The chemical problem at this site on the TlpA family protein disulfide reductase from a Nitrospirota bacterium was how to cover a surface made largely of loops. These present aromatic and aliphatic side chains alongside backbone groups that need hydrogen-bond partners once water is displaced. The starting point was a helical minibinder of 78 residues. All structures and binding effects here are a model's plausible estimates, and none was measured.

Target sequence: MIKNLKAWLVIVIAITSCSGKKMEPPPLQEPKPAPQLSFSEASGGKISLSELKGRPVMVNFWATWCVPCRKEMPTLDRFLKDRKETGLEILLVNYKESKKIVDNFMEKKDFSFKVLMDESGEAANKFGVFGLPTTYFISRQGDIIYTHIGELTDEILYLRFKSILGAES

Starting binder: GEEGPFFAAAFNPEFLEKNLEQHIEDFYEYVEELIDLIDKEGDDEEQKEEIEELIEPLVANLEMIARLIVALARLEEQ

Predicted starting complex, target first:
């Protein structure tokens, strides 16, 4: 039995409680074509990024064990539902988990996302994912113009999605 | 080769450091859950299966921690 596990939990809680600093999101990046990939949908079937050209797209890499990934899902879902008329798609790309794990996690969740599989981690590698969650904001031209590492907030979503629409028009 | 656009403009060391901290917190949460399962009375196939289901997330999370450490080290060298 590990005697210090409760001490580790207390340390983690104390660190979180003391850290209240707000961070500024990074600036927009130079537009660059998103990797051309096809994904298996968790629901069955396939989708490719090339099929989504003409629509704003967010590609979100996540895993069921990732606490901030789970915390942001309701915010992302509301954002998507409020902006369906723009043609926005949010693709939740699962990092290296089985379909069974993903299906069990998504059971009883009434989300509008397309849930995609990256069981090998190949998509994460091609996008250059280093941590979760990571979200790529992709313009209607298929270019990545913003990458966010970490939990998304309403403020960041609004700001960066507005930038996508403004840069395109 | 060409890397994804991720390297060019999205790198803010503070965001990577915060993300690393979050992954470390997640790692500790899974370790505590694993210890609770091991300390549970019983030695059956269900317990073994539950333990195995926690190991995969732990390994995947550790891989992400390693990726974040390497990314931060590379940013410091630039």
């Amino acid at each position: 039995m590990i005697k210090n596990l409760k001490a580790w939990l207390v340390i983690v809680i104390a660190i979180t409680s003391c850290s209240g600093k707000k961070m500024e999101p990074p600036p927009l990046q130079e537009p660059k074509p998103a990797p051309q990939l096809s994904f298996s949908e968790a629901s069955g079937g396939k989708i490719s990024l090339s099929e989504l050209k003409g629509r704003p797209v967010m590609v979100n890499f996540w895993a069921t064990w990732c606490v901030p990934c789970r915390k942001e899902m309701p915010t992302l879902d509301r954002f998507l539902k409020d902006r369906k008329e723009t043609g926005l798609e949010i693709l939740l790309v699962n990092y290296k988990e089985s379909k069974k794990i993903v299906d069990n996690f998504m059971e009883k969740k009434d989300f509008s996302f397309k849930v995609l599989m990256d069981e090998s981690g190949e998509a994460a590698n091609k996008f250059g994912v280093f941590g979760l969650p990571t979200t790529y904001f992709i313009s209607r031209q298929g270019d990545i113009i913003y990458t966010h590492i970490g939990e998304l907030t309403d403020e960041i979503l609004y700001l960066r999605f507005k930038s996508i629409l403004g840069a395109e028009s | 080769g060409e890397e994804g656009p991720f390297f060019a403009a999205a790198f803010n060391p503070e965001f990577l450091e915060k993300n690393l901290e979050q992954h470390i917190e997640d790692f500790y949460e899974y370790v505590e859950e694993l210890i609770d399962l091991i300390d549970k009375e019983g030695d059956d196939e269900e317990q073994k299966e539950e333990i195995e289901e926690l190991i995969e997330p732990l390994v995947a999370n550790l891989e992400m921690i390693a990726r974040l450490i390497v990314a931060l080290a590379r940013l410091e060298e630039q």

In the starting model, the binder's first and third helices met at target F130, and its second and third at target W65. Binder F15 lay against the target's M23 to P26 stretch, while binder N19, H23, D26 and R67 hydrogen-bonded to target backbone. Each mutant was made from the working design, meaning the best one up to that point.

## Mutant 1: D39Y

The D39Y mutant's predicted affinity was lower than that of the starting design. Binder D39, in helix 2, had only grazed target M1, and with tyrosine there the model could not place the binder reliably. So marginal a contact does not explain the loss. The aspartate stayed.

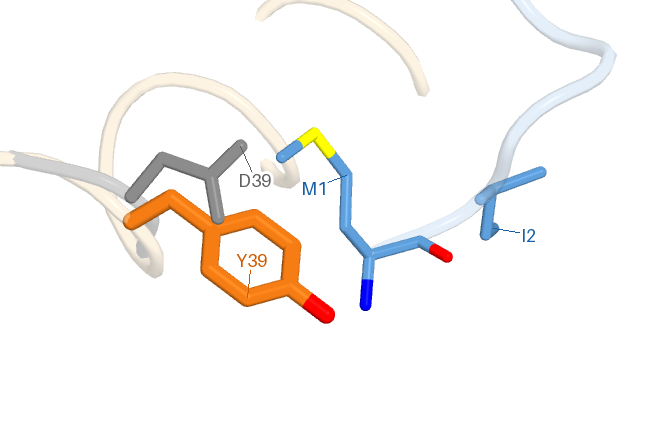
D39Y overlaid on the earlier pose near target M1 and I2, with the old side chain gray, the new one orange and target residues blue. Only one of the repeated predictions is pictured each time, with dashes for its possible hydrogen bonds; the text goes by what most predictions agree on, which may be fewer bonds.

## Mutant 2: M64Y

With M64Y, the modelled association seemed to deteriorate. Binder M64, in helix 3, had nestled against target Y95, G131 and L132, whereas the mutant found no convincing binding position. A flexible methionine probably fitted a space that a rigid, hydroxyl-tipped ring could not, and it was retained.

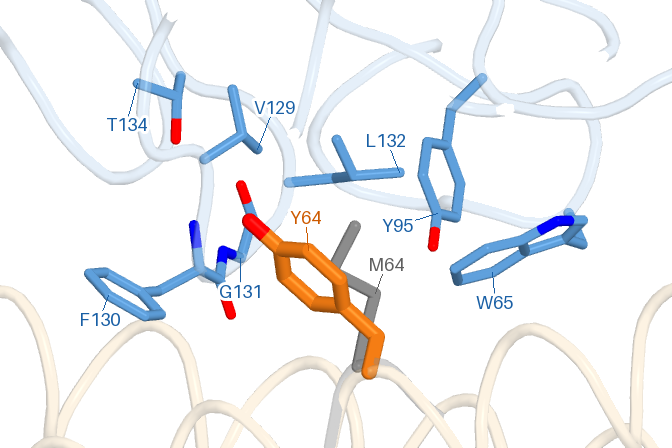
M64Y overlaid on the earlier pose, among target residues including Y95, G131 and L132.

## Mutant 3: A60I

Relative to the working design, A60I was predicted to bind about the same. The helix 3 alanine had touched target W65, and isoleucine reached target Y95 as well. However, the binder shifted and its L68 lost contact with target G131, which may have cancelled the extra packing. The mutation was not kept.

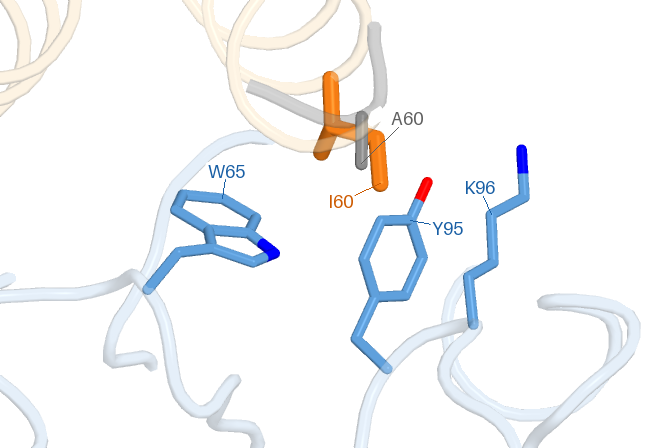
A60I beside target W65, Y95 and K96.

## Mutant 4: K18S

Computed binding under K18S was impaired. Binder K18, in helix 2, had rested on target M23, and the serine mutant had no dependable placement. Lysine's long hydrocarbon stem can act as a nonpolar surface, which serine was presumably too short to supply. The lysine remained.

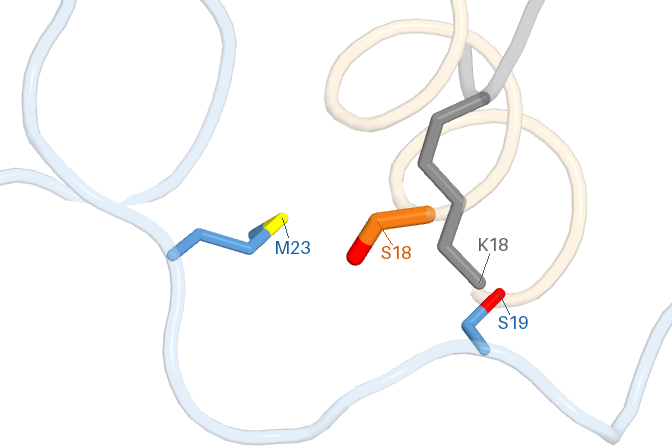
K18S near target S19 and M23.

## Mutant 5: Q22D

The Q22D form was predicted to grip the target more tightly, and it became the working design. Both side chains lay against target P68 from helix 2. Elsewhere, binder L16 gained contact with target F130, but binder E63 lost its salt bridge to target K96, binder R67 its hydrogen bond to target N125, and binder L68 its contact with target G131. These changes offer no clear reason for the gain.

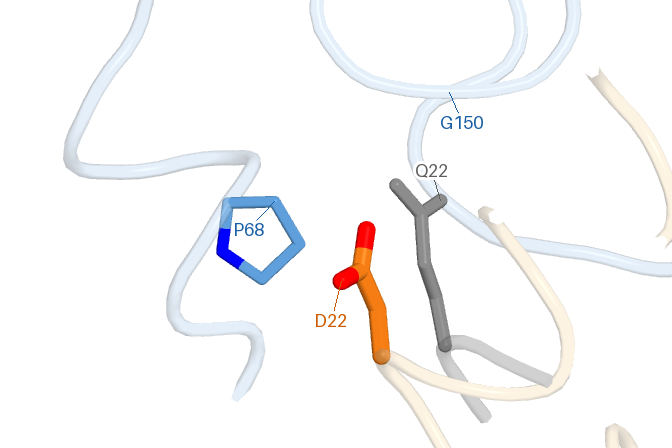
Q22D with target P68 and G150.

## Mutant 6: F7W

The F7W mutant's computed affinity was seemingly unchanged. Either ring reached from helix 1 to target F130, while binder F6 lost a contact with target K32. The larger aromatic found no new partner, and phenylalanine stayed.

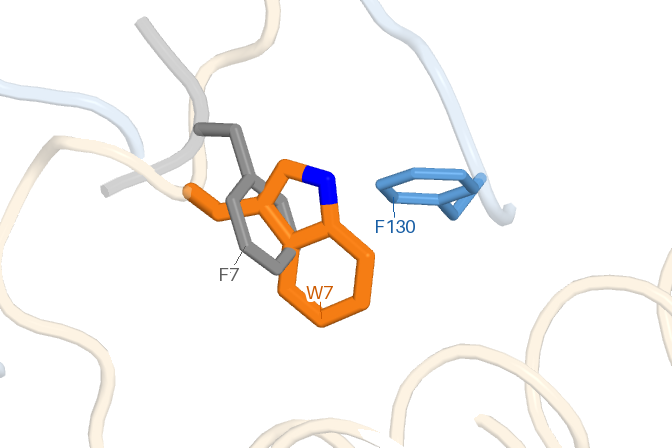
F7W against target F130.

## Mutant 7: Y30M

With Y30M, the predicted association improved, and the mutation was carried forward. The helix 2 tyrosine had leaned on target W65 and hydrogen-bonded to its backbone. Methionine kept only the packing, but binder E63 gained a hydrogen bond to target Y95 and recovered its salt bridge to target K96. Binder F6 also replaced F7 against target F130, leaving target K32 and I144. A pliable side chain beside the tryptophan may have been worth more than the lost hydrogen bond.

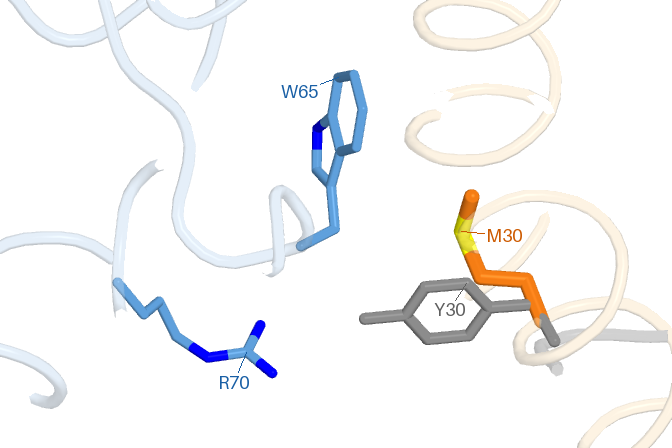
Y30M with target W65 and R70.

## Mutant 8: L68A

Compared with the working design, L68A was expected to bind worse. Binder L68, in helix 3, had covered target F130 and G131, while alanine scarcely reached F130. The truncation probably left nonpolar surface uncovered, and leucine was retained.

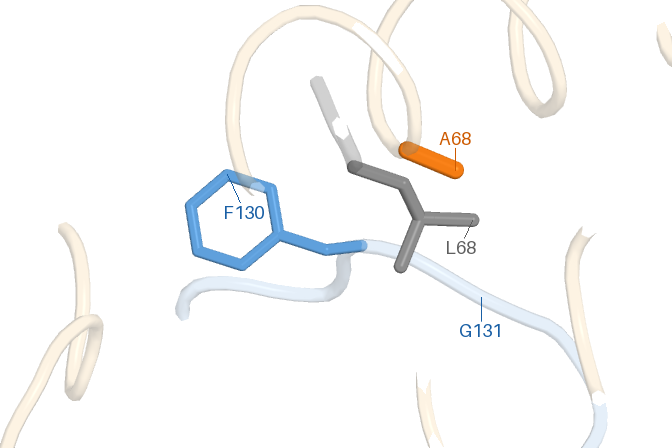
L68A next to target F130 and G131.

## Mutant 9: N61A

Modelled binding was preserved under N61A. Alanine touched target W65 from helix 3 as asparagine had, and binder D26 picked up a contact with the same tryptophan. The amide therefore looked dispensable, though the working design was left as it was.

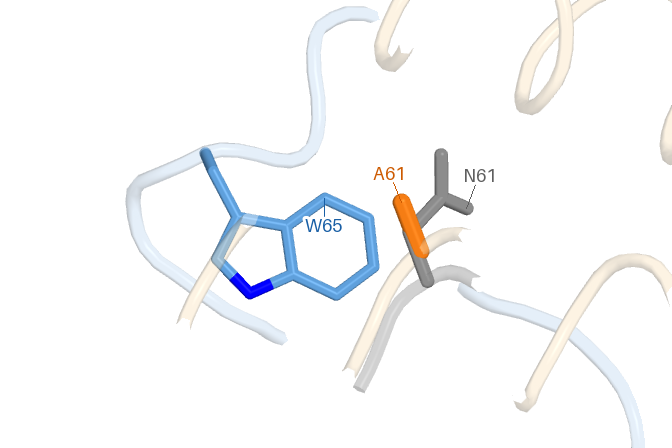
N61A beside target W65.

## Mutant 10: L16V, A60S and N61A

The form carrying L16V, A60S and N61A held the target more tightly in the prediction, and all three mutations entered the working design. Binder V16 kept leucine's contact with target F130, position 60 switched from target Y95 to W65, and binder A61 stayed on W65. Binder F11 also gained target T147, and binder D26 gained target W65.

Small side chains may have let helix 3 settle around the tryptophan. Still, N61A alone had been neutral and the other two were not tried separately, so no single mutation can take the credit.

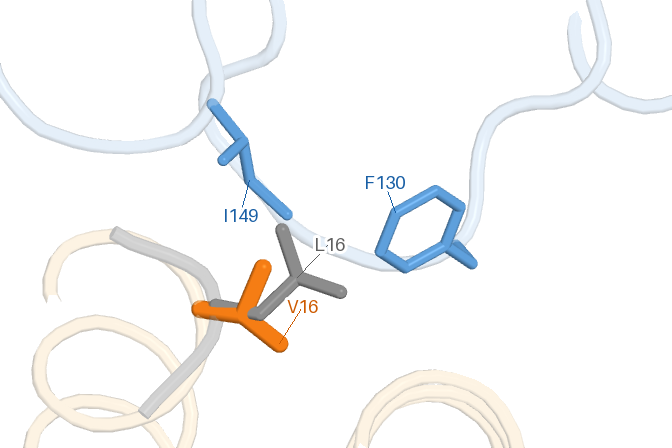
L16V with target F130 and I149.

## Mutant 11: M30Y

The M30Y mutant's predicted affinity was far lower than the working design's, so methionine stayed. The restored tyrosine still lay on target W65, though without its earlier backbone hydrogen bond. Binder M64 gained contact with that tryptophan, and binder F15 lost target I156. Together with Y30M, this suggested that the stiff ring seated the binder less well, with effects reaching across the interface.

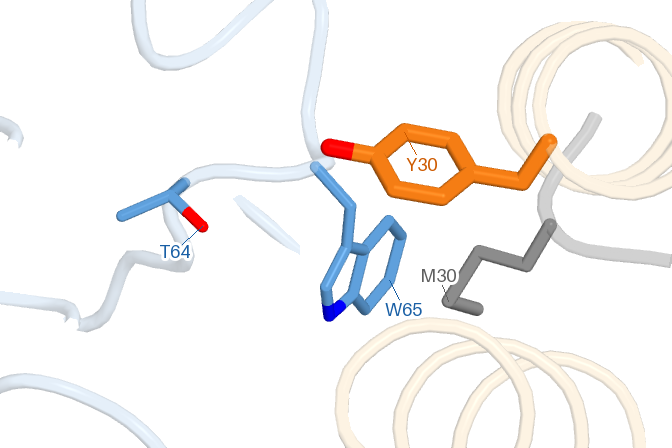
M30Y by target T64 and W65.

## Mutant 12: F7M, E49D and P57I

With F7M, E49D and P57I together, the computed association deteriorated sharply, and none was kept. Binder position 7 lost its hold on target F130, position 49 still only brushed target K100, and isoleucine replaced proline against target W65. Binder M64 gained contact with W65 too. This mutant alone could not show which mutation did the damage.

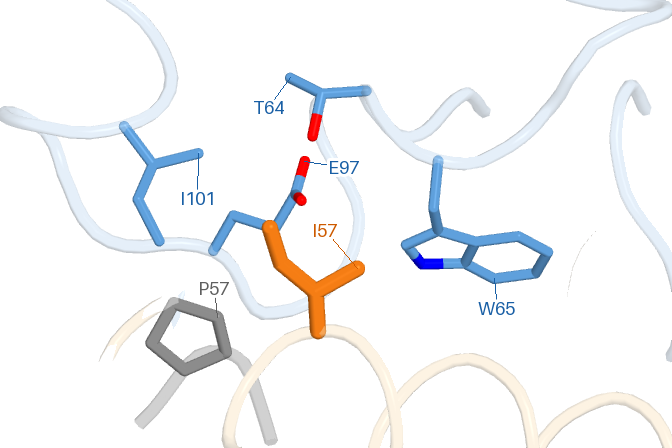
P57I in the triple mutant, with target T64, W65, E97 and I101.

## Mutant 13: A10K

Relative to the working design, A10K probably bound about the same, as modelled. The helix 1 alanine had skimmed target P26 and Q29, and lysine settled on target P27. Binder A8 gained target K32 while binder F15 lost target P26, an apparently even trade. The mutation was not adopted.

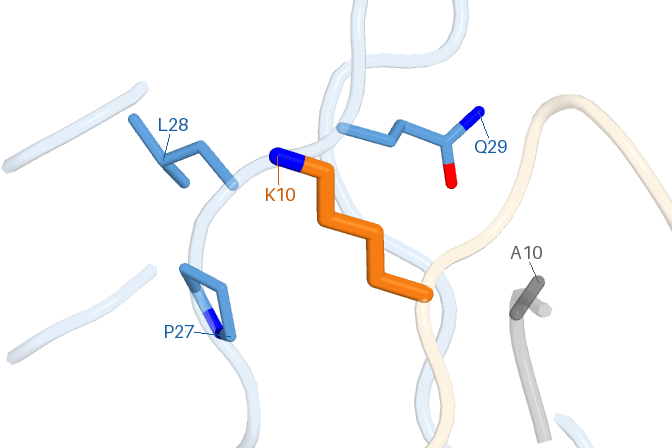
A10K near target P27, L28 and Q29.

## Mutant 14: P57I

Predicted binding under P57I alone was severely impaired. The helix 3 proline had sat on target W65, and isoleucine added target I101. Binder H23 gained target C66 and binder M64 gained target W65. Farther away, however, binder N12 lost its hydrogen bond to the backbone of target E24, and binder E14 and F15 both left target M23.

The bulkier, branched residue may have levered the binder away from that loop, or the helix may have needed proline's geometry. Either way, P57I could by itself account for the preceding triple mutant's large drop, and proline stayed.

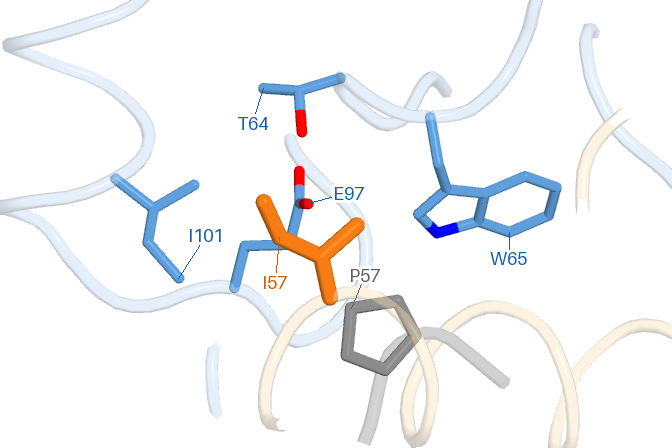
P57I alone, with target T64, W65, E97 and I101.

## Mutant 15: E49D

The E49D form was predicted to grip about as tightly as the working design and was not kept. The helix 3 glutamate had only a glancing contact with target K100, and aspartate had no persistent partner. This made E49D an unlikely cause of the loss seen when it accompanied F7M and P57I.

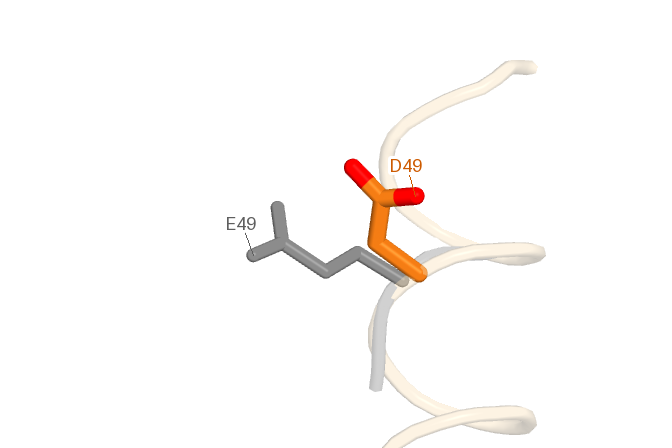
E49D with the old binder overlaid on the new pose and no target residue close enough to draw.

## Mutant 16: E2Q

The E2Q mutant's modelled affinity appeared the same as the working design's. Neither residue at this binder loop position engaged the target consistently, so removing the charge presumably mattered little. Glutamate remained.

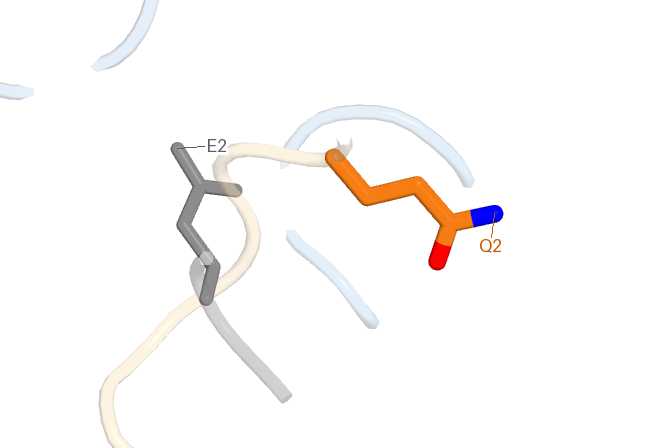
E2Q with the old binder overlaid on the new pose and no target residue within drawing range.

## The final design and what the target wants

The best design was mutant 10, which carried L16V, Q22D, Y30M, A60S and N61A. It was predicted to bind far better than the start, with a confidently modelled interface.

Final binder: GEEGPFFAAAFNPEFVEKNLEDHIEDFYEMVEELIDLIDKEGDDEEQKEEIEELIEPLVSALEMIARLIVALARLEEQ

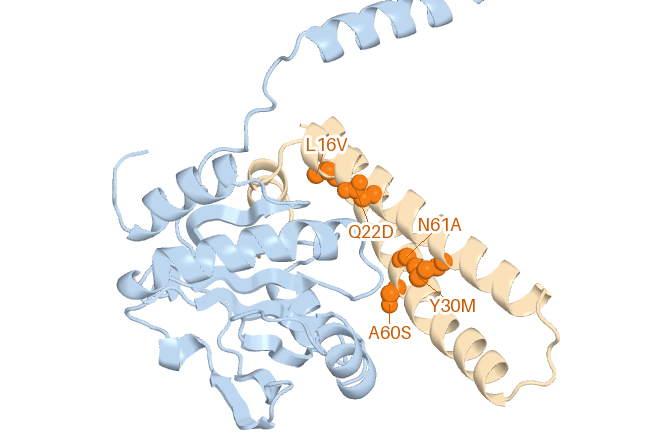
The final complex, with the target pale blue, the binder pale orange and side chains that differ from the start as orange spheres.

The predictions favor close nonpolar cover of two target aromatics. Around target F130 and its loop, that means a flexible methionine at binder 64 and leucine rather than alanine at 68, supported by binder F7, F11, V16 and A71. Around target W65, it means methionine at binder 30 and proline at 57, with small residues accommodated at 60 and 61. Binder F15 covers a further patch at target M23 to P26, near which a long side chain at binder 18 appears preferable.

The favored design also meets the loops' polar groups. Binder N19 and H23 bond to the backbone of target L132, binder D26 to that of V67, and binder R67 to that of V129, while binder E63 pairs with target K96. These binder positions were not varied, so their importance is inferred from the structure. Beside target P68, aspartate is favored over glutamine at binder 22.

The predictions argue against tyrosine at binder 30, 39 or 64, isoleucine at 57, serine at 18 and alanine at 68. Extra bulk at binder 7, 10 or 60 brought no predicted benefit, so a new local contact should be weighed against whatever it displaces elsewhere on the interface.